Side-chain substitutions in a minibinder against a Pontibacillus acetyltransferase

The starting design is a 93-residue helical minibinder, modelled with its second and third helices lying against a GCN5 family acetyltransferase from Pontibacillus. All structures and effects described here come from a computational prediction of the interface, and none is measured.

Target sequence: MIERLQNNLPDVAKEIIELQKRSYPIEARLLGVKKLPPMADTAEQIENTNEMFFGYREENRLLGVIGCEELREVNVLARLAVHPDYLQQGIASRLLEHLLEEVPLPLEVMTGRSNTPAIELYEKYGFHYEGDSVMTEEGIELVRLVKT

Starting binder sequence: SNAKELTPEEKKEQKELLKEIKEIWKEIDKYEERYDELEKEDPEIADLAEILFDFAHSLRRVVEKNNLSPIALRLLRQYFRRLNRKLKFIFPK

Folding the sequences together gives this model.
């Protein structure tokens, strides 16, 4: 069910983009905005990024994706998206568990405080708030969580 | 958190991070100067770029209006770097 995605392949990158088109409007609504930067992603960007992707598949459909960037200074959970019709089925938990098995700690994530489902998930797996929050002018309180 | 006093070492790191962030802003500004040409050639792609510019402007104003810690600035530097990378794919060359 969970596999490393070959995002350099055009068909896989397209699947990731199609999943993101379905999932990010939900997150935008939770945060009280119309648009978020991942909604500007393109298949070409996904094909060419060094981000490590893992996907949850059922019957050849990509229903969830998690991505991690290994930066010189930090490892960063860069995205976690689940198809909205398949929420509440443990897909995000399975993806996060798999990522935690595959990448070294510490692992960091930034999200909006009003994205309660994501924050509850991260806290369940040992992430904690760290550092200062940043309030955007649109009213998003950006928070940072870290697992060490 | 917001009302904290930085050590001399933290103030030095803050200045270095702000300098790096401002260099990223200069790159983003250069893309934005090309927006009208992009809009004429591909309005749908230009709409994607506008999402990124709006978010970059919002975060830039936060940096300018606040005395952010090095920890907050390191995370925002990462965010600005990601916005800039997305713009690079939207604006080739």
């Amino acid at each position: 069910m969970i596999e490393r995605l070959q995002n350099n392949l055009p068909d896989v990158a397209k699947e990731i983009i199609e999943l993101q088109k379905r999932s990010y409007p939900i997150e935008a609504r939770l945060l009280g905005v119309k648009k978020l930067p991942p909604m500007a992603d393109t298949a070409e960007q996904i094909e060419n990024t060094n981000e490590m992707f893992f996907g949850y598949r059922e019957e050849n459909r990509l229903l969830g994706v998690i991505g991690c960037e290994e930066l010189r200074e930090v490892n960063v959970l860069a995205r976690l998206a689940v198809h909205p019709d398949y929420l509440q089925q443990g897909i995000a938990s399975r993806l996060l568990e798999h990522l935690l098995e595959e990448v070294p700690l510490p692992l960091e994530v930034m999200t909006g405080r009003s994205n309660t489902p994501a924050i509850e998930l991260y806290e369940k797996y040992g992430f904690h708030y760290e550092g200062d929050s940043v309030m955007t002018e649109e009213g998003i309180e950006l928070v940072r969580l870290v697992k060490t | 958190s917001n009302a904290k006093e930085l050590t001399p070492e933290e103030k030095k790191e803050q200045k270095e991070l702000l300098k790096e962030i401002k260099e990223i802003w200069k790159e983003i500004d250069k893309y934005e100067e090309r927006y009208d040409e992009l809009e004429k050639e591909d309005p749908e792609i230009a709409d994607l770029a506008e999402i990124l510019f709006d978010f970059a402007h919002s975060l830039r104003r936060v940096v300018e209006k606040n005395n952010l810690s090095p920890i907050a600035l390191r995370l925002l530097r990462q965010y600005f770097r990601r916005l800039n990378r997305k713009l690079k794919f939207i604006f080739p060359k």

Binder residues Leu52, Phe55 and Leu83 gather around target Pro37, while binder Val62, Leu75, Leu76 and Tyr79 cover a second hydrophobic patch at target Met110 and Val134. Basic binder side chains pair with target Asp41, Glu69 and Glu137, and binder Phe89 rests against a target helix.

The first design changes Ser1 to Arg at the binder's N terminus and leaves predicted binding essentially unchanged. The serine only grazes target Asp132, and the arginine finds no lasting partner despite its complementary charge. Elsewhere, binder Arg82 trades its salt bridge with target Glu69 for contact with target Met110. The starting design remains the running best.

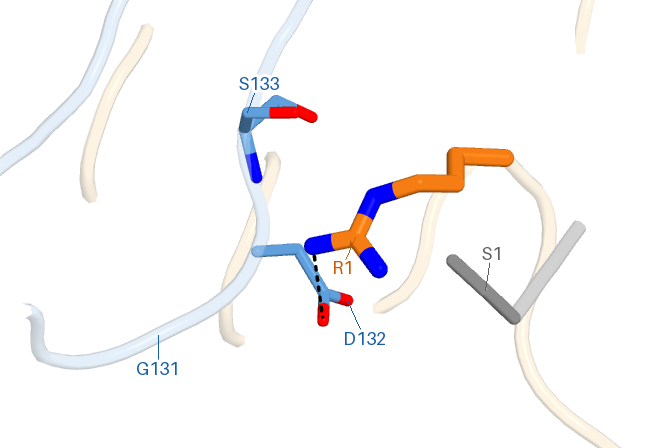
Ser1 to Arg near target Gly131, Asp132 and Ser133, with the old binder overlaid on the new pose, the old side chain gray, the new one orange and target residues blue. Only one of the repeated predictions is pictured each time, with dashes for its possible hydrogen bonds; the text follows the consensus of the predictions, so the two can differ.

Changing Leu83 to Phe in helix 3 is predicted to stabilize the complex. Both side chains lie against target Pro37, but an aromatic face may suit the proline ring better than a branched aliphatic chain does. Binder Ile51 also gains contact with target Met39. Phe83 is carried forward.

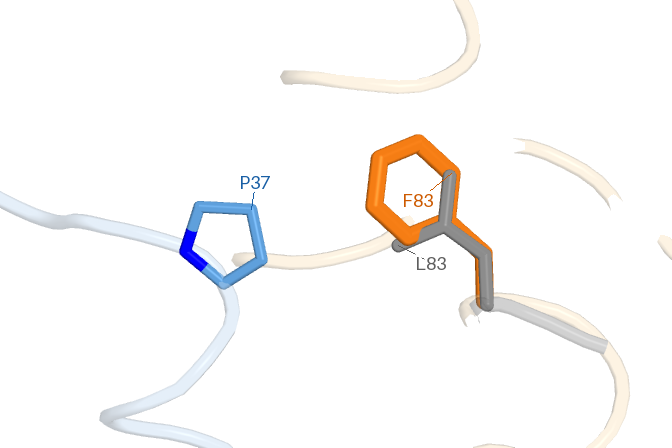
Leu83 to Phe beside target Pro37.

The design with Lys86 changed to Tyr, further along helix 3, comes out far behind the running best in the prediction. The lysine forms a salt bridge with target Asp41 and leans on target Gln45. The variant cannot be placed reliably on the target, so its contacts are unknown. A rigid ring may fit poorly where a flexible chain lay, and the lysine is kept.

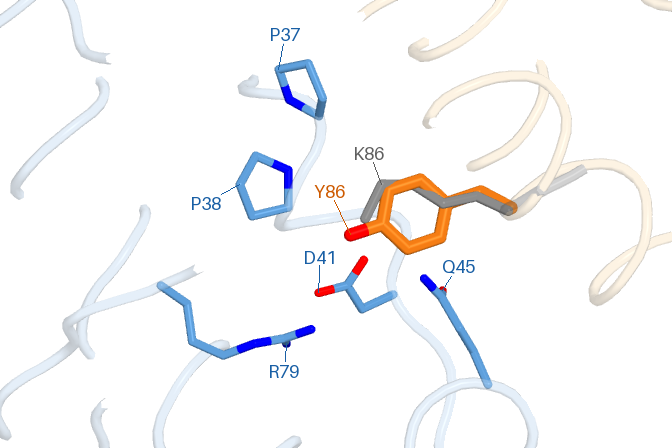
Lys86 to Tyr, with the variant overlaid on the earlier design's pose, among target Pro37, Pro38, Asp41, Gln45 and Arg79.

Taking binder Tyr79 to Phe in helix 3 makes little difference to the calculation. Tyrosine touches target Met110 and Leu142, whereas phenylalanine retains only Met110. The hydroxyl and the contact with Leu142 thus appear dispensable. The running best keeps its tyrosine.

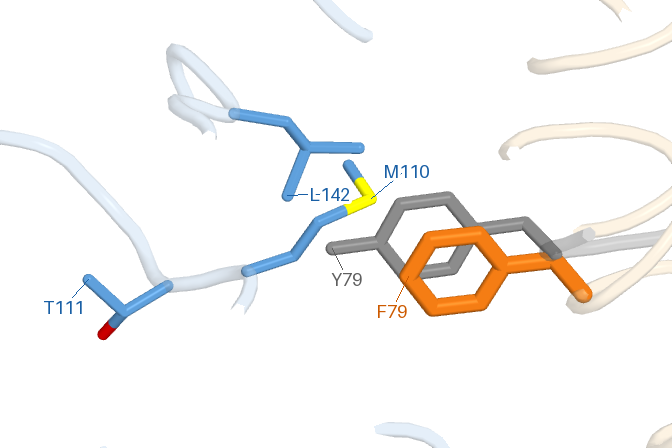
Tyr79 to Phe with target Met110, Thr111 and Leu142.

In helix 2, substituting Phe55 to Ile is predicted to impair binding severely. The phenyl ring spans target Lys35, Leu36, Pro37 and Ile140, joining two separate stretches of the target chain. Isoleucine reaches only Leu36 and Pro37, and a new contact between binder Gln78 and target Leu71 does not compensate. The site seems to need the breadth of a ring as well as hydrophobicity, and the substitution is dropped.

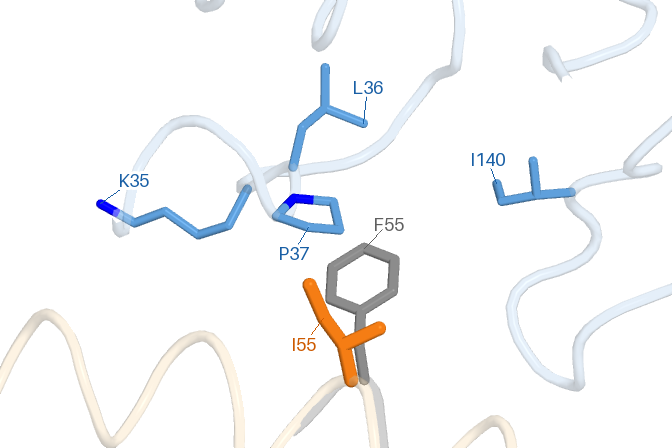
Phe55 to Ile among target Lys35, Leu36, Pro37 and Ile140.

The next design combines Ser58 to Glu in helix 2 with Leu76 to Ala in helix 3, and is strongly disfavored by the calculation. Ser58 hydrogen bonds to target Glu138 and the backbone of target Glu137, while Leu76 covers target Val134. No dependable arrangement emerges for the variant. Repulsion from the acidic loop and loss of hydrophobic cover are both plausible causes, but their effects cannot be separated. Neither change is kept.

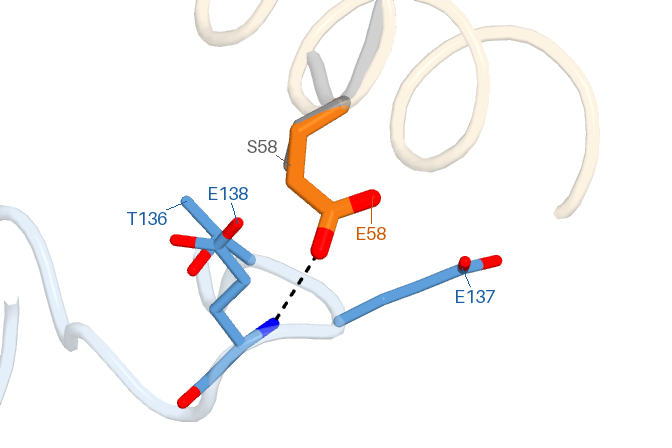
Ser58 to Glu beside target Thr136, Glu137 and Glu138.

Changing Phe89 to Glu, near the end of helix 3, is predicted to destabilize the complex greatly. The ring lies across target Glu44, Gln45 and Asn48. Glutamate keeps the contact with Gln45 but brings a negative charge close to Glu44, so it probably adds repulsion while covering less surface. A new backbone hydrogen bond between binder Lys86 and target Gln45 does not offset this, and Phe89 stays.

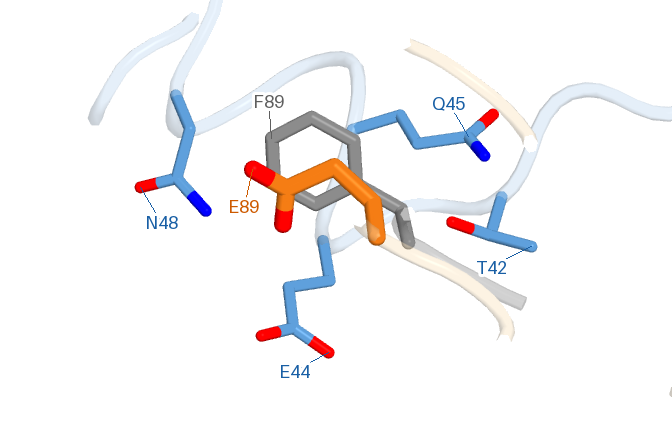
Phe89 to Glu with target Thr42, Glu44, Gln45 and Asn48.

Pairing Phe55 to Trp with Lys86 to Arg gives a design that comes out far ahead in the prediction. Tryptophan keeps target Pro37 and Ile140, gives up nonpolar contact with target Lys35 and Leu36, and instead reaches target Val33 and hydrogen bonds to the Lys35 backbone, which phenylalanine's ring cannot do. Arginine preserves the salt bridge to target Asp41 and the contact with Gln45, and also touches Pro37, though it sits near the positive charge of target Arg79. Binder Ser58 loses its bond to the backbone of target Glu137. The larger ring and the longer basic chain could each contribute, and both enter the running best.

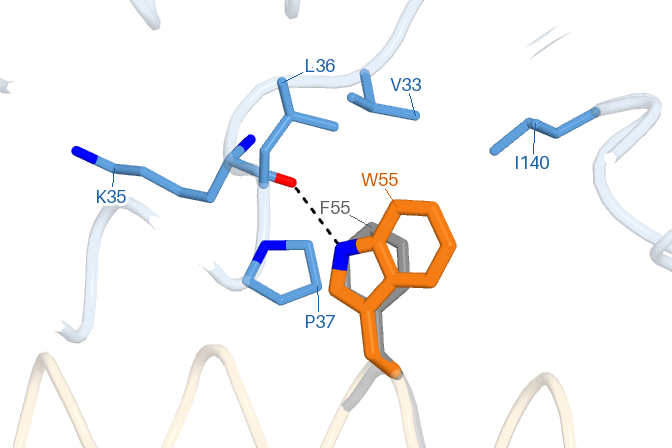
Phe55 to Trp among target Val33, Lys35, Leu36, Pro37 and Ile140.

With Lys4 changed to His in the binder's N-terminal loop, the prediction stays about level. Neither residue holds a persistent contact with the target in this comparison, which probably explains the indifference. Lys4 is retained.

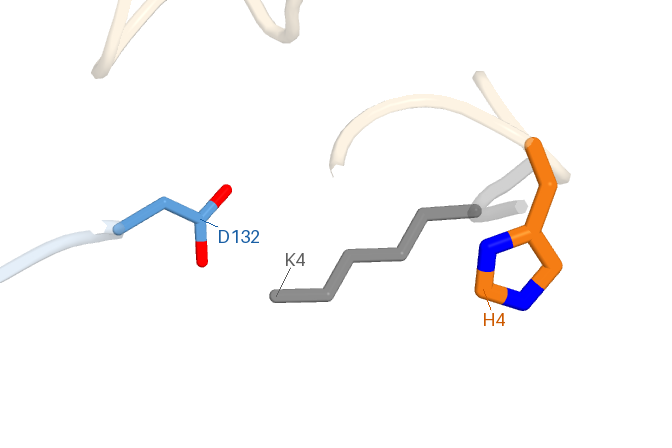
Lys4 to His, shown with target Asp132.

Substituting Ile71 to Ser, early in helix 3, is predicted to improve binding. Both residues touch target Gly131, but serine adds a hydrogen bond to the backbone of target Asp132. A small polar group may suit this loop backbone better than a bulky hydrocarbon. Binder Leu75 meanwhile exchanges target Met110 for Val143 and Arg144, which may also matter. Ser71 joins the running best.

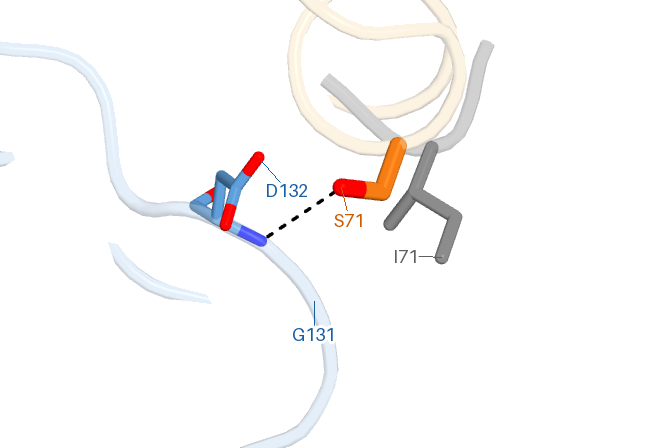
Ile71 to Ser beside target Gly131 and Asp132.

Shortening Leu76 to Val is neither favored nor disfavored by the calculation. Valine still meets target Val134, suggesting that a somewhat smaller hydrophobic side chain covers this spot adequately. The running best keeps leucine.

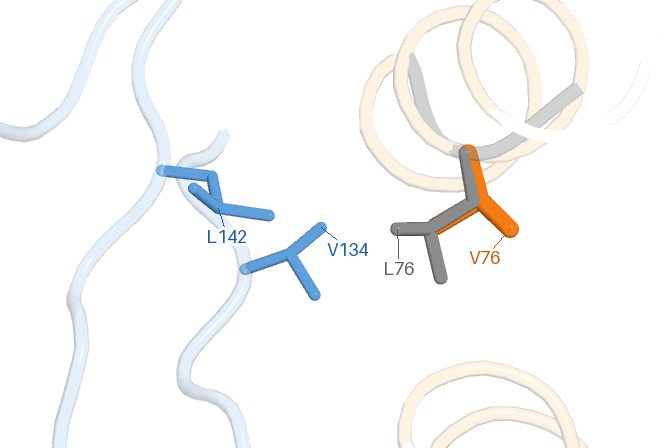
Leu76 to Val with target Val134 and Leu142.

The design changing Arg82 to Leu in helix 3 comes out roughly even in the prediction. Arginine rests on target Ala78, whereas leucine only brushes target Glu69 and Met110. Binder Leu75 gains target Met110 and Val134, while binder Arg86 and Phe89 lose target Pro37 and Glu44, respectively. These shifts may cancel, or position 82 may contribute little. Arg82 stays.

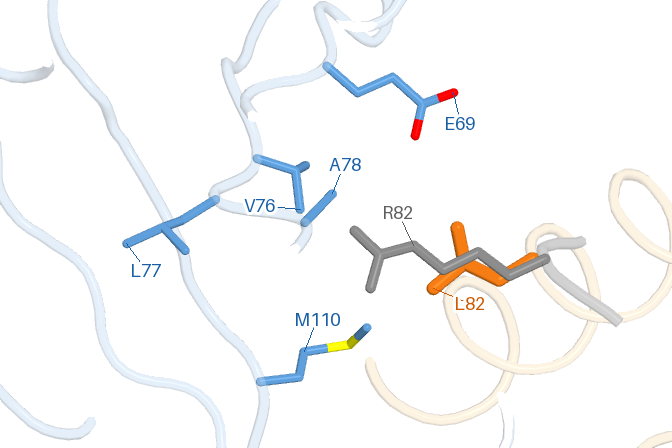
Arg82 to Leu among target Glu69, Val76, Leu77, Ala78 and Met110.

Changing Arg86 to Leu together with Phe89 to Tyr leaves the predicted stability of the complex much as it was. Tyrosine covers target Glu44, Gln45 and Asn48 just as phenylalanine does. Leucine touches target Asp41 and Gln45, giving up the salt bridge and the Pro37 contact but also removing a positive charge from beside target Arg79. Binder Leu75 gains target Met110, and binder Arg82 loses target Ala78. The salt bridge appears dispensable in this combination, although one substitution could be masking the other. Neither is carried forward.

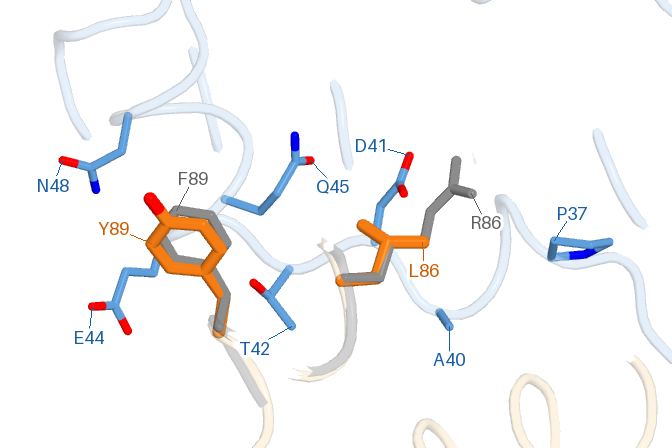
Arg86 to Leu and Phe89 to Tyr with target Pro37, Ala40, Asp41, Thr42, Glu44, Gln45 and Asn48.

Taking binder Tyr79 to Ile has no clear effect on predicted binding. Isoleucine holds target Met110 and lets go of target Leu142, as phenylalanine did, so an aromatic ring seems unnecessary here. Binder Leu75 swaps target Arg144 for Met110, and binder Arg86 is no longer close to target Arg79. The running best is unchanged.

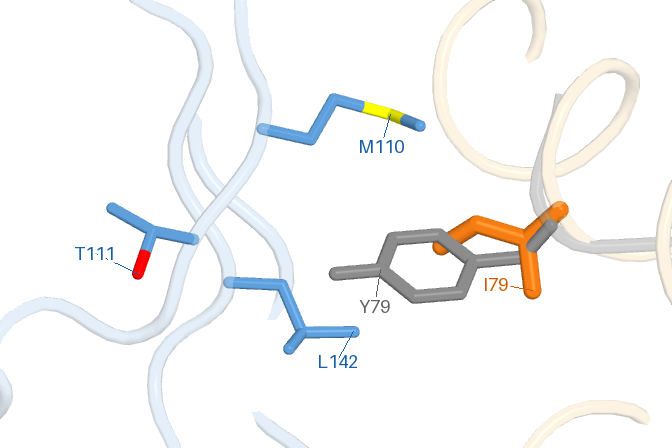
Tyr79 to Ile beside target Met110, Thr111 and Leu142.

In helix 2, changing Ile51 to Thr gives a design on a par with the running best in the calculation. Isoleucine touches target Lys35 and Met39, and the smaller threonine keeps only Lys35, while binder Arg86 gains a hydrogen bond to the backbone of target Pro37. The Met39 contact is perhaps minor, or the new bond makes up for it. Ile51 is retained.

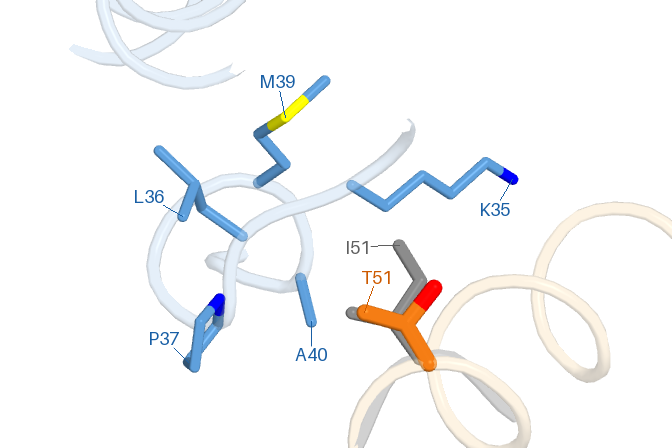
Ile51 to Thr among target Lys35, Leu36, Pro37, Met39 and Ala40.

The best design overall carries Phe55 to Trp, Ile71 to Ser, Leu83 to Phe and Lys86 to Arg. It comes out far ahead of the starting design in the prediction, and its interface is modelled with confidence.

Final binder sequence: SNAKELTPEEKKEQKELLKEIKEIWKEIDKYEERYDELEKEDPEIADLAEILFDWAHSLRRVVEKNNLSPSALRLLRQYFRRFNRRLKFIFPK

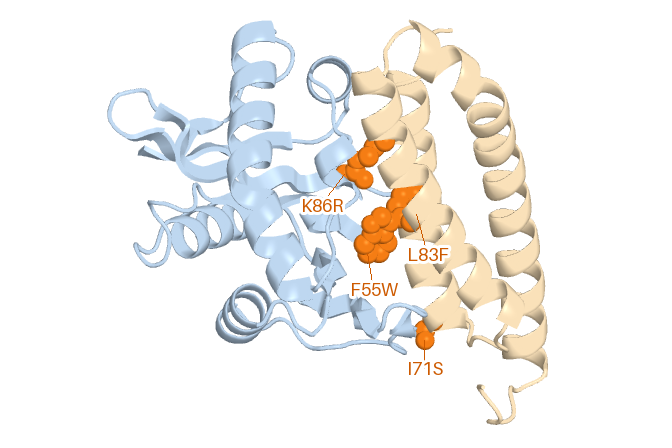
The whole final complex, with the target pale blue, the binder pale orange and the side chains that differ from the start as orange spheres.

Against this target, the predictions favor aromatic side chains around target Pro37: phenylalanine at binder position 83, and a broad ring at 55 that also reaches target Ile140. The most favored combination has tryptophan at 55 and arginine at 86, facing target Asp41. They also favor an aromatic ring at binder position 89, across target Glu44, Gln45 and Asn48, and a small hydrogen-bonding residue at 71, next to the backbone of target Asp132. Binder positions 76 and 79 accept more than one hydrophobic shape over target Val134 and Met110, and positions 1, 4, 51 and 82 tolerate the replacements tried.

The predictions argue against a smaller branched residue at binder position 55, a negative charge at 89 and tyrosine at 86, although leucine at 86 is tolerated alongside Tyr89. They also disfavor glutamate at binder position 58, beside the target's acidic loop, when it is combined with alanine at 76.